Q: A loop tryptophan, with binder side chains gathered around it, stands out at this site on a VOC domain-containing protein from Bacillota.

The target sequence is: MKFKFSGINIYSKKPEVVFEFYKKLGFRVLEERSPDDKWYGAMLALQEDENEPMIWIWRQGDEDNSVICNHFVFSTNGKMDEIYENIVAAGIECKPPFTALWGGKELVLHDPEGNELLFL

The starting minibinder, 81 residues long, is: GEEEARREVREVAGKISAKELIKFSIKKAREYGLSVEGIVQLTFAFLMEYPERVAISLINMIHAFGMTQEEILEELERYAS

Backbone model:
């Protein structure tokens, strides 16, 4: 399979605290939205290199249980159909890629623990 | 229409910055009368060809907040301003 690990999404009820933790750990801040933004988020990476995996930190909704699973992001580099065929050939149950609201294809898998793998 | 807007955006894709591409795509989509859905989809069609980090970050935001197409357009305009 030819895809790239692009990073992880972290959903938090206290995203500012998570942001400070990773900043202190040595992650570079690529972007932090205004704390008053209704869509608050922050974006970090260890290096500025565009191939470096990212951490995205987003404000979590009220009683959301998203924190009980991990959210992985992968880039298909335009090879979504090939990746899908390889997944199915490997015996993994997988719905076909779908057209998302932004107009491109997405593929979503869940591992046996329920972690989300988002292919873009 | 959509075909004309897409042709014009393709002509500049890769030759201007991601922010300039977003501005140009919105402008052309509006000039050709595309719906909000059409504007969003035209913009992302070429944005994915840029360094993936920009498009992926916006897509992750869409997922994080369950954004509508109108909200996506609002954010595209903010990002490119």
């Amino acid at each position: 399979m030819k895809f790239k690990f692009s990073g992880i999404n972290i959903y938090s009820k206290k995203p500012e605290v998570v942001f400070e933790f990773y900043k202190k750990l040595g992650f570079r801040v690529l972007e932090e939205r205004s704390p008053d933004d209704k869509w608050y988020g922050a974006m970090l990476a260890l290096q500025e290199d565009e191939n470096e995996p990212m951490i995205w930190i987003w404000r979590q909704g009220d009683e959301d249980n998203s924190v009980i699973c991990n959210h992985f992001v992968f880039s298909t580099n335009g090879k979504m159909d090939e990746i899908y065929e390889n997944i199915v050939a490997a015996g993994i149950e997988c719905k076909p890629p779908f057209t998302a609201l932004w107009g491109g294809k997405e593929l979503v898998l869940h591992d046996p623990e329920g972690n989300e793998l988002l292919f873009l | 229409g959509e075909e004309e807007a897409r042709r014009e955006v393709r002509e500049v894709a890769g030759k201007i910055s991601a922010k300039e591409l977003i501005k140009f795509s919105i402008k052309k989509a509006r000039e050709y009368g595309l719906s909000v859905e059409g504007i969003v989809q035209l913009t992302f069609a070429f944005l994915m060809e840029y360094p993936e980090r920009v498009a992926i970050s916006l897509i992750n935001m869409i997922h994080a907040f369950g954004m509508t197409q109108e909200e996506i357009l609002e954010e595209l305009e903010r990002y490119a301003s």

How do the two meet?

A: That residue is target Trp102, which touches binder helices 3 and 4. Helix 4 also lies across the target's strands, while helix 5 reaches target Trp39 in another loop. All structures and binding outcomes here are computed predictions, not measurements.

Q: What does E52L do in helix 4?

A: It is expected to reduce affinity. Binder Glu52 forms a salt bridge with target Lys4 and a hydrogen bond with target Ser75. Leucine can make neither, and the design has no reliable placement.

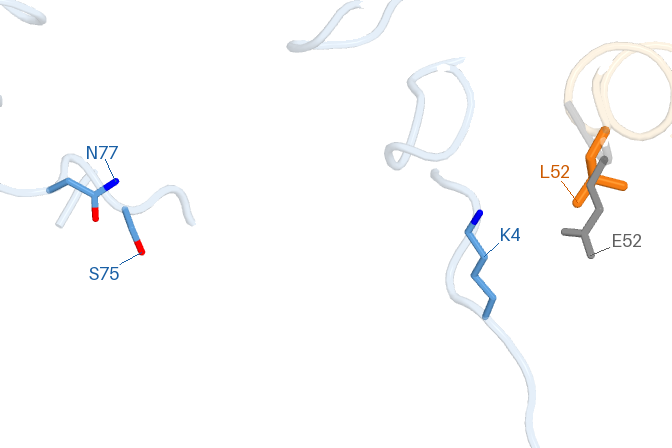
E52L is shown near target Lys4 and Ser75, with the old side chain gray, the new one orange and target residues blue. Only one of the repeated predictions is pictured each time, with dashes for its possible hydrogen bonds; the text counts only contacts that most of the models share.

Q: What about Q41H together with N60G?

A: Predicted affinity is much higher, and this design becomes the parent. In helix 3, binder His41 keeps glutamine's contact with target Gly103, adds packing against target Trp102 and hydrogen-bonds to the target's Leu101 backbone. In helix 4, binder Asn60 hydrogen-bonds to target Asn9 and touches target Trp56 and Trp58, whereas glycine only grazes the surface.

Losing that side chain may let the helix settle closer, since binder Ala64 gains a backbone hydrogen bond with target Gly61. Neither swap can be credited alone.

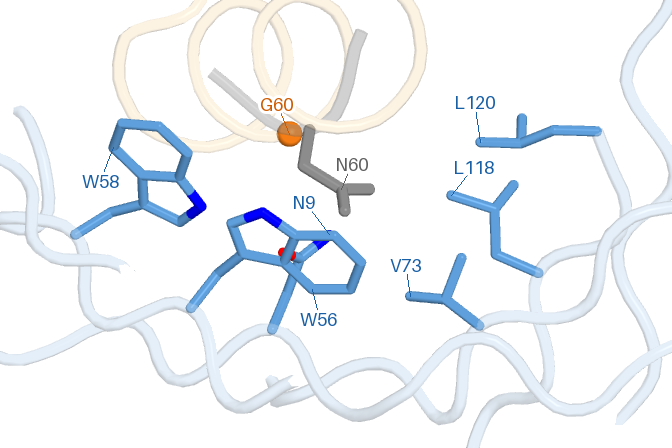
N60G is shown with target Asn9, Trp56 and Trp58.

Q: How does E52V fare on this parent?

A: It is far inferior by the score, and its pose is uncertain. Binder Glu52 has no stable target contact in this parent, so contacts don't explain the loss. Valine's poor fit in helices may contribute.

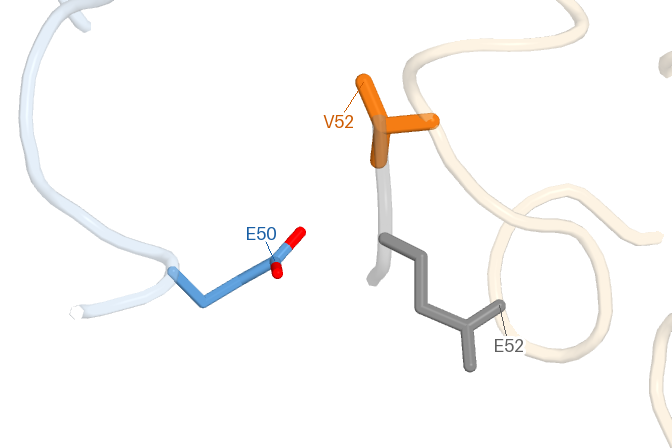
E52V is laid onto the parent's pose near target Glu50.

Q: And R53Q, one position along?

A: Predicted affinity is much lower. Binder Arg53 rests against target Glu50 and Met54 and hydrogen-bonds to the backbone of target Glu52. Glutamine keeps only the methionine contact, perhaps because it is too short to hold that loop in the same way.

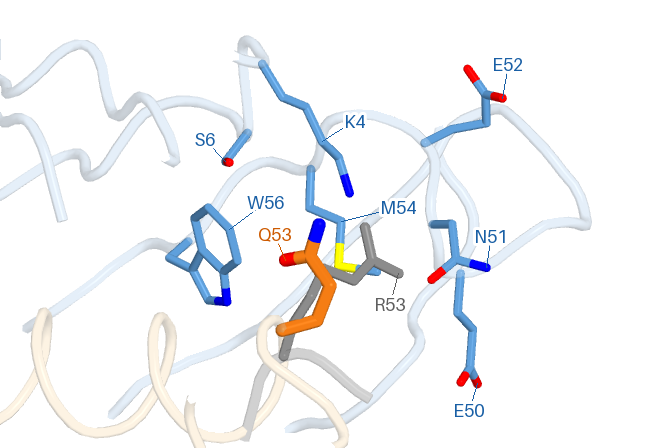
R53Q is shown with target Glu50, Glu52 and Met54.

Q: What happens with I59M?

A: The swap is expected to reduce affinity sharply. Binder Ile59, in helix 4, nestles against target Trp102 and Leu120. Methionine is also hydrophobic, yet no dependable pose emerges, suggesting that shape matters here.

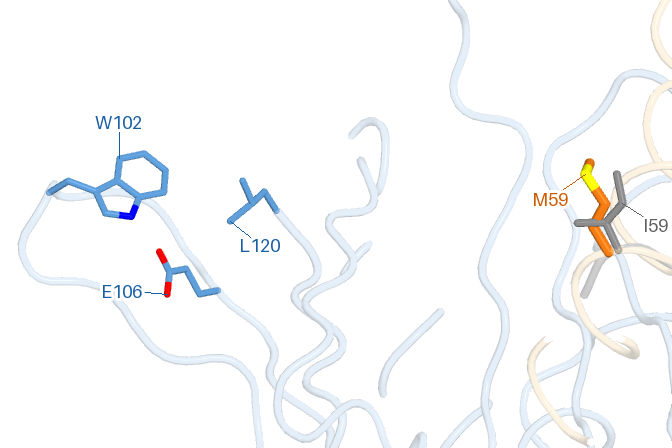
I59M is shown with target Trp102 and Leu120.

Q: How does R78Q do in helix 5?

A: By the score, it is far inferior. Binder Arg78 lies near target Arg33, another positive charge, while glutamine makes no lasting contact. Removing a repulsion would ordinarily help, so the contacts leave this unexplained.

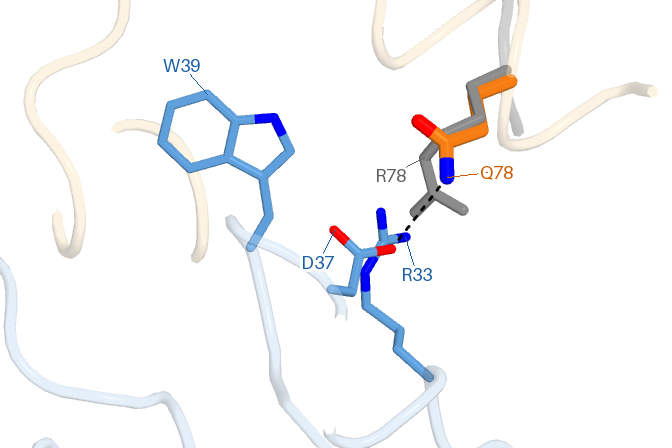
R78Q is shown near target Arg33, Asp37 and Trp39.

Q: What if R53Q is paired with I56L?

A: Predicted affinity falls far below the parent's. Binder Leu56 touches target Trp56 and Leu120, just as isoleucine does. Binder Gln53 hydrogen-bonds to the backbone of target Glu50 in place of target Glu52. Since R53Q is costly alone, leucine's own effect is unclear.

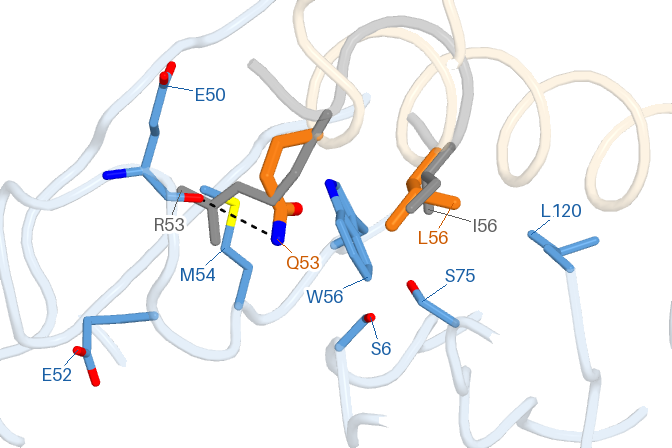
R53Q and I56L are shown with target Glu50, Met54, Trp56 and Leu120.

Q: What does I59F give?

A: Much lower predicted affinity, with no trustworthy pose. The ring may be too bulky for the space isoleucine fills against target Trp102 and Leu120. As with methionine, the inference is that a compact, branched side chain fits better.

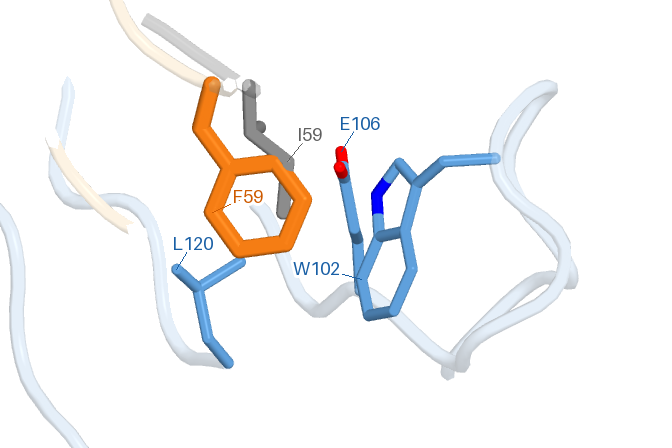
I59F is shown with target Trp102, Glu106 and Leu120.

Q: And M61D, also in helix 4?

A: This design is far inferior by the score and cannot be placed with confidence. Binder Met61 lies against target Arg33, Trp39 and Trp58. Aspartate could in principle pair with the arginine, but a short, charged group probably covers the tryptophans poorly.

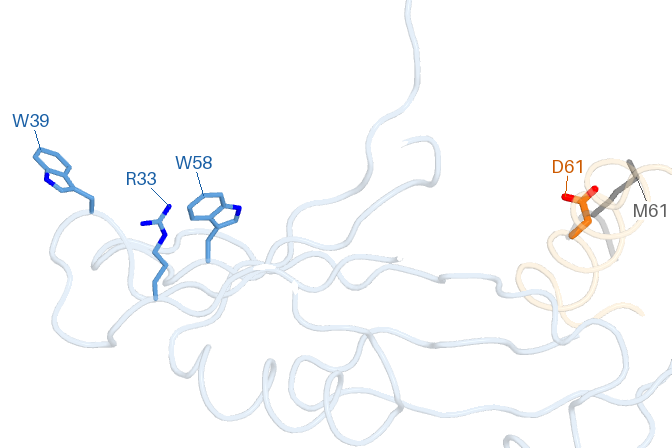
M61D is shown with target Arg33, Trp39 and Trp58.

Q: How about M61R with Q69I?

A: Together they are expected to reduce affinity greatly. Binder Arg61 still touches target Trp58, but loses target Trp39 and brings positive charge near target Arg33. In helix 5, binder Ile69 keeps glutamine's packing against target Leu101 but not its hydrogen bond to that backbone. Binder Arg53 and Ser57 lose hydrogen bonds too. Either swap could be responsible.

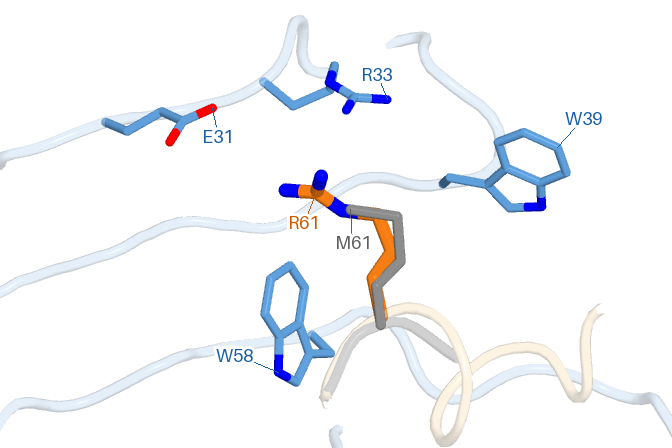
M61R is shown with target Arg33, Trp39 and Trp58.

Q: What comes of F65E plus R78E?

A: Predicted affinity is far lower, and the pose is unresolved. Binder Phe65, in helix 4, contacts target Trp39, Arg59 and Gly61, packing that glutamate is unlikely to replace. Binder Glu78 removes the like charge beside target Arg33, but its effect cannot be separated.

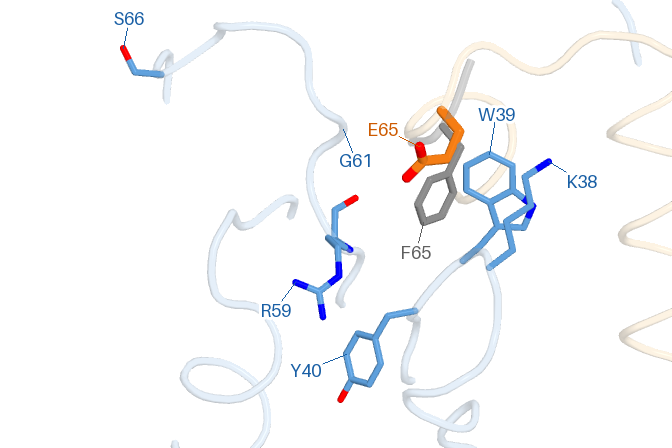
F65E is shown with target Trp39, Arg59 and Gly61.

Q: What about P51H, in the loop before helix 4?

A: It is expected to enhance affinity and is carried forward into the new parent. Binder Pro51 touches target Glu50, whereas histidine has no consistent partner, and binder Met61 loses contact with target Arg33. These changes don't explain the gain; releasing proline's constraint on the backbone is one possibility.

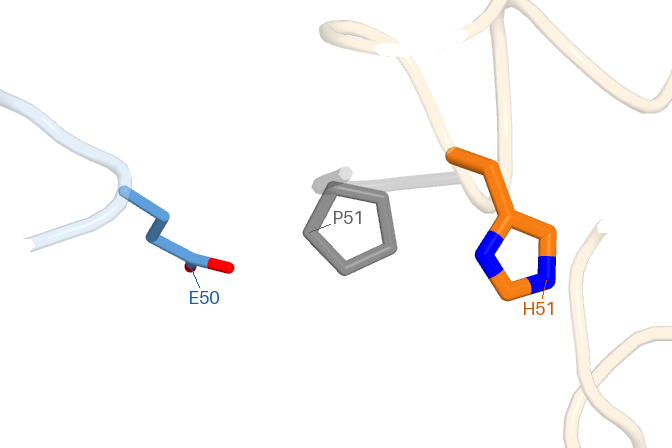
P51H is shown near target Glu50.

Q: And S35D, in another binder loop?

A: Predicted affinity is essentially unchanged, so the parent stays. Neither serine nor aspartate engages the target steadily, which fits a position outside the interface.

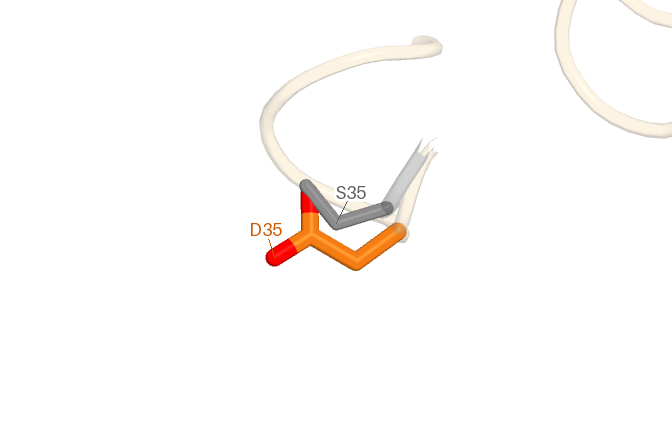
S35D is shown with no target residue close enough to draw.

Q: How do F44Y and A64E fare together?

A: The pair is far inferior by the score, with no reliable pose. Binder Phe44, in helix 3, leans on target Trp102, and binder Ala64 sits against target Tyr11 and Trp58. An added hydroxyl at the first site or a larger, charged group at the second could disturb that packing.

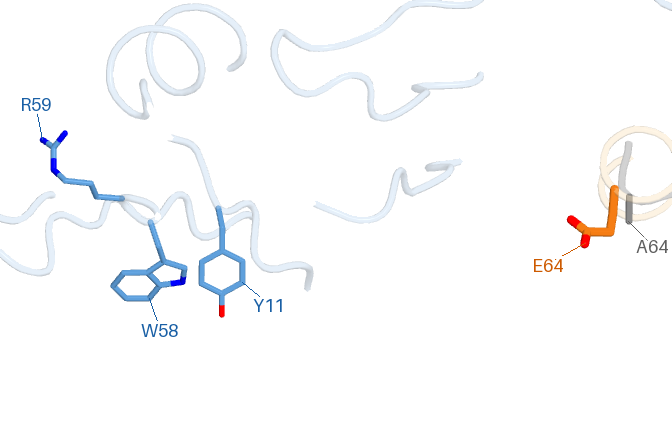
A64E is shown with target Tyr11, Trp58 and Arg59.

Q: What do M67L and R78K do?

A: They lower predicted affinity. In a binder loop, Leu67 keeps methionine's contact with target Trp39. Binder Lys78 keeps the salt bridge that arginine makes with target Asp37 in this parent. Some contacts appear elsewhere, but the backbone hydrogen bond between binder Ala64 and target Gly61 disappears, which may contribute to the decline.

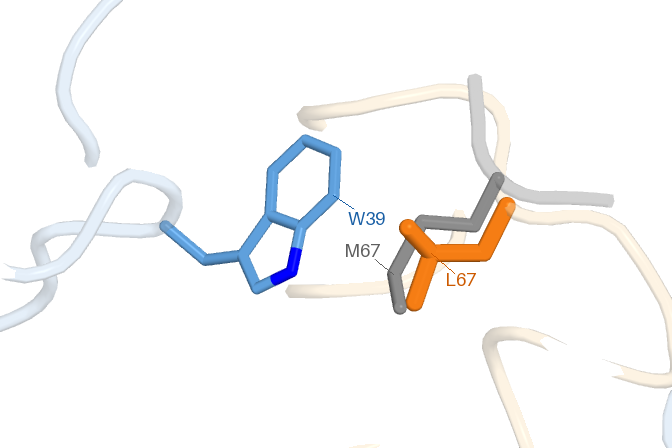
M67L is shown with target Trp39.

Q: What is the effect of F65I?

A: Predicted affinity is much lower. Isoleucine retains the contact with target Trp39 but loses those with target Arg59 and Gly61, and a regained salt bridge from binder Glu52 to target Lys4 does not compensate. The broad phenylalanine ring seems better able to span this patch.

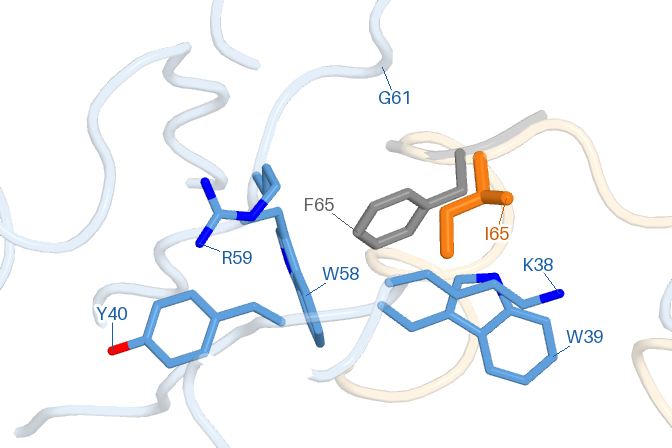
F65I is shown with target Trp39, Arg59 and Gly61.

Q: And A64I?

A: It is inferior by the score. Isoleucine keeps alanine's contacts with target Tyr11 and Trp58 and adds target Asn9 and His71, but loses the backbone hydrogen bond to target Gly61. Binder Phe65 also slips off target Arg59. Extra bulk may prop this end of the helix away from the target.

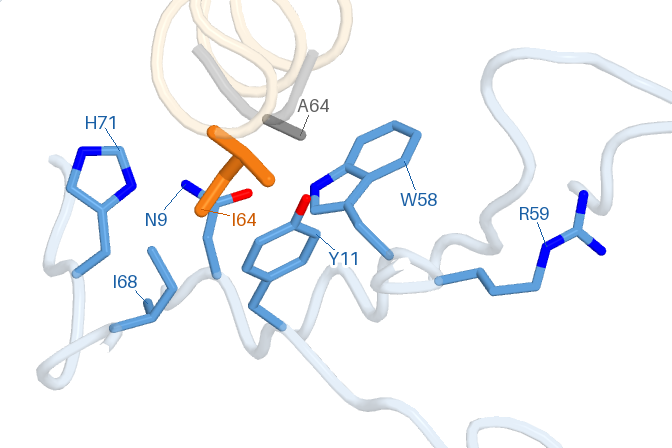
A64I is shown with target Asn9, Tyr11, Trp58 and His71.

Q: Which design is best overall?

A: The one carrying Q41H, P51H and N60G, whose predicted affinity is far higher than the starting design's and whose interface is modelled with confidence.

Its sequence is: GEEEARREVREVAGKISAKELIKFSIKKAREYGLSVEGIVHLTFAFLMEYHERVAISLIGMIHAFGMTQEEILEELERYAS

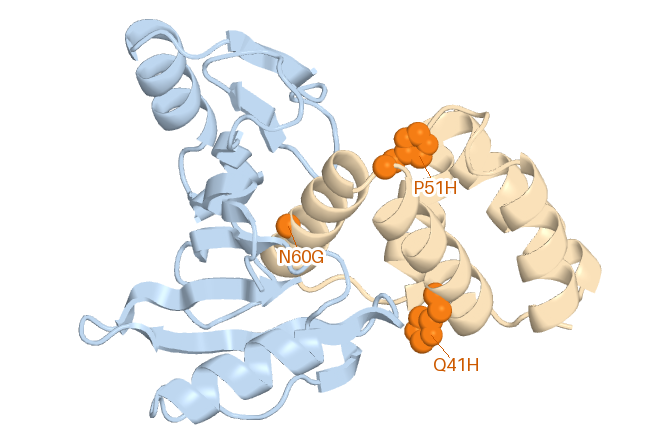
The whole final complex shows the target in pale blue and the binder in pale orange, with side chains that differ from the start as orange spheres.

Q: What does this target want from a binder?

A: The predictions favor surrounding target Trp102 with hydrophobic binder residues Val40, Phe44, Met48 and Ile59, joined by His41, whose benefit is seen only together with Gly60. Over the target's strands, they favor small residues at binder positions 60 and 64, with binder Met61 and aromatic Phe65 reaching target Trp39.

Around this core, the favored design has polar anchors: binder Arg53 and Gln69 hydrogen-bond to target loop backbones, binder Glu52 and His63 to target Ser75 and Glu106, and binder Glu75 and Arg78 pair with target Arg33 and Asp37. Histidine is preferred to proline at binder position 51.

On the binder, the predictions argue against longer or bulkier residues at 59 and 64, charges at 61, hydrophobic replacements at 52, glutamine at 53 or 78, and losing the ring at 65.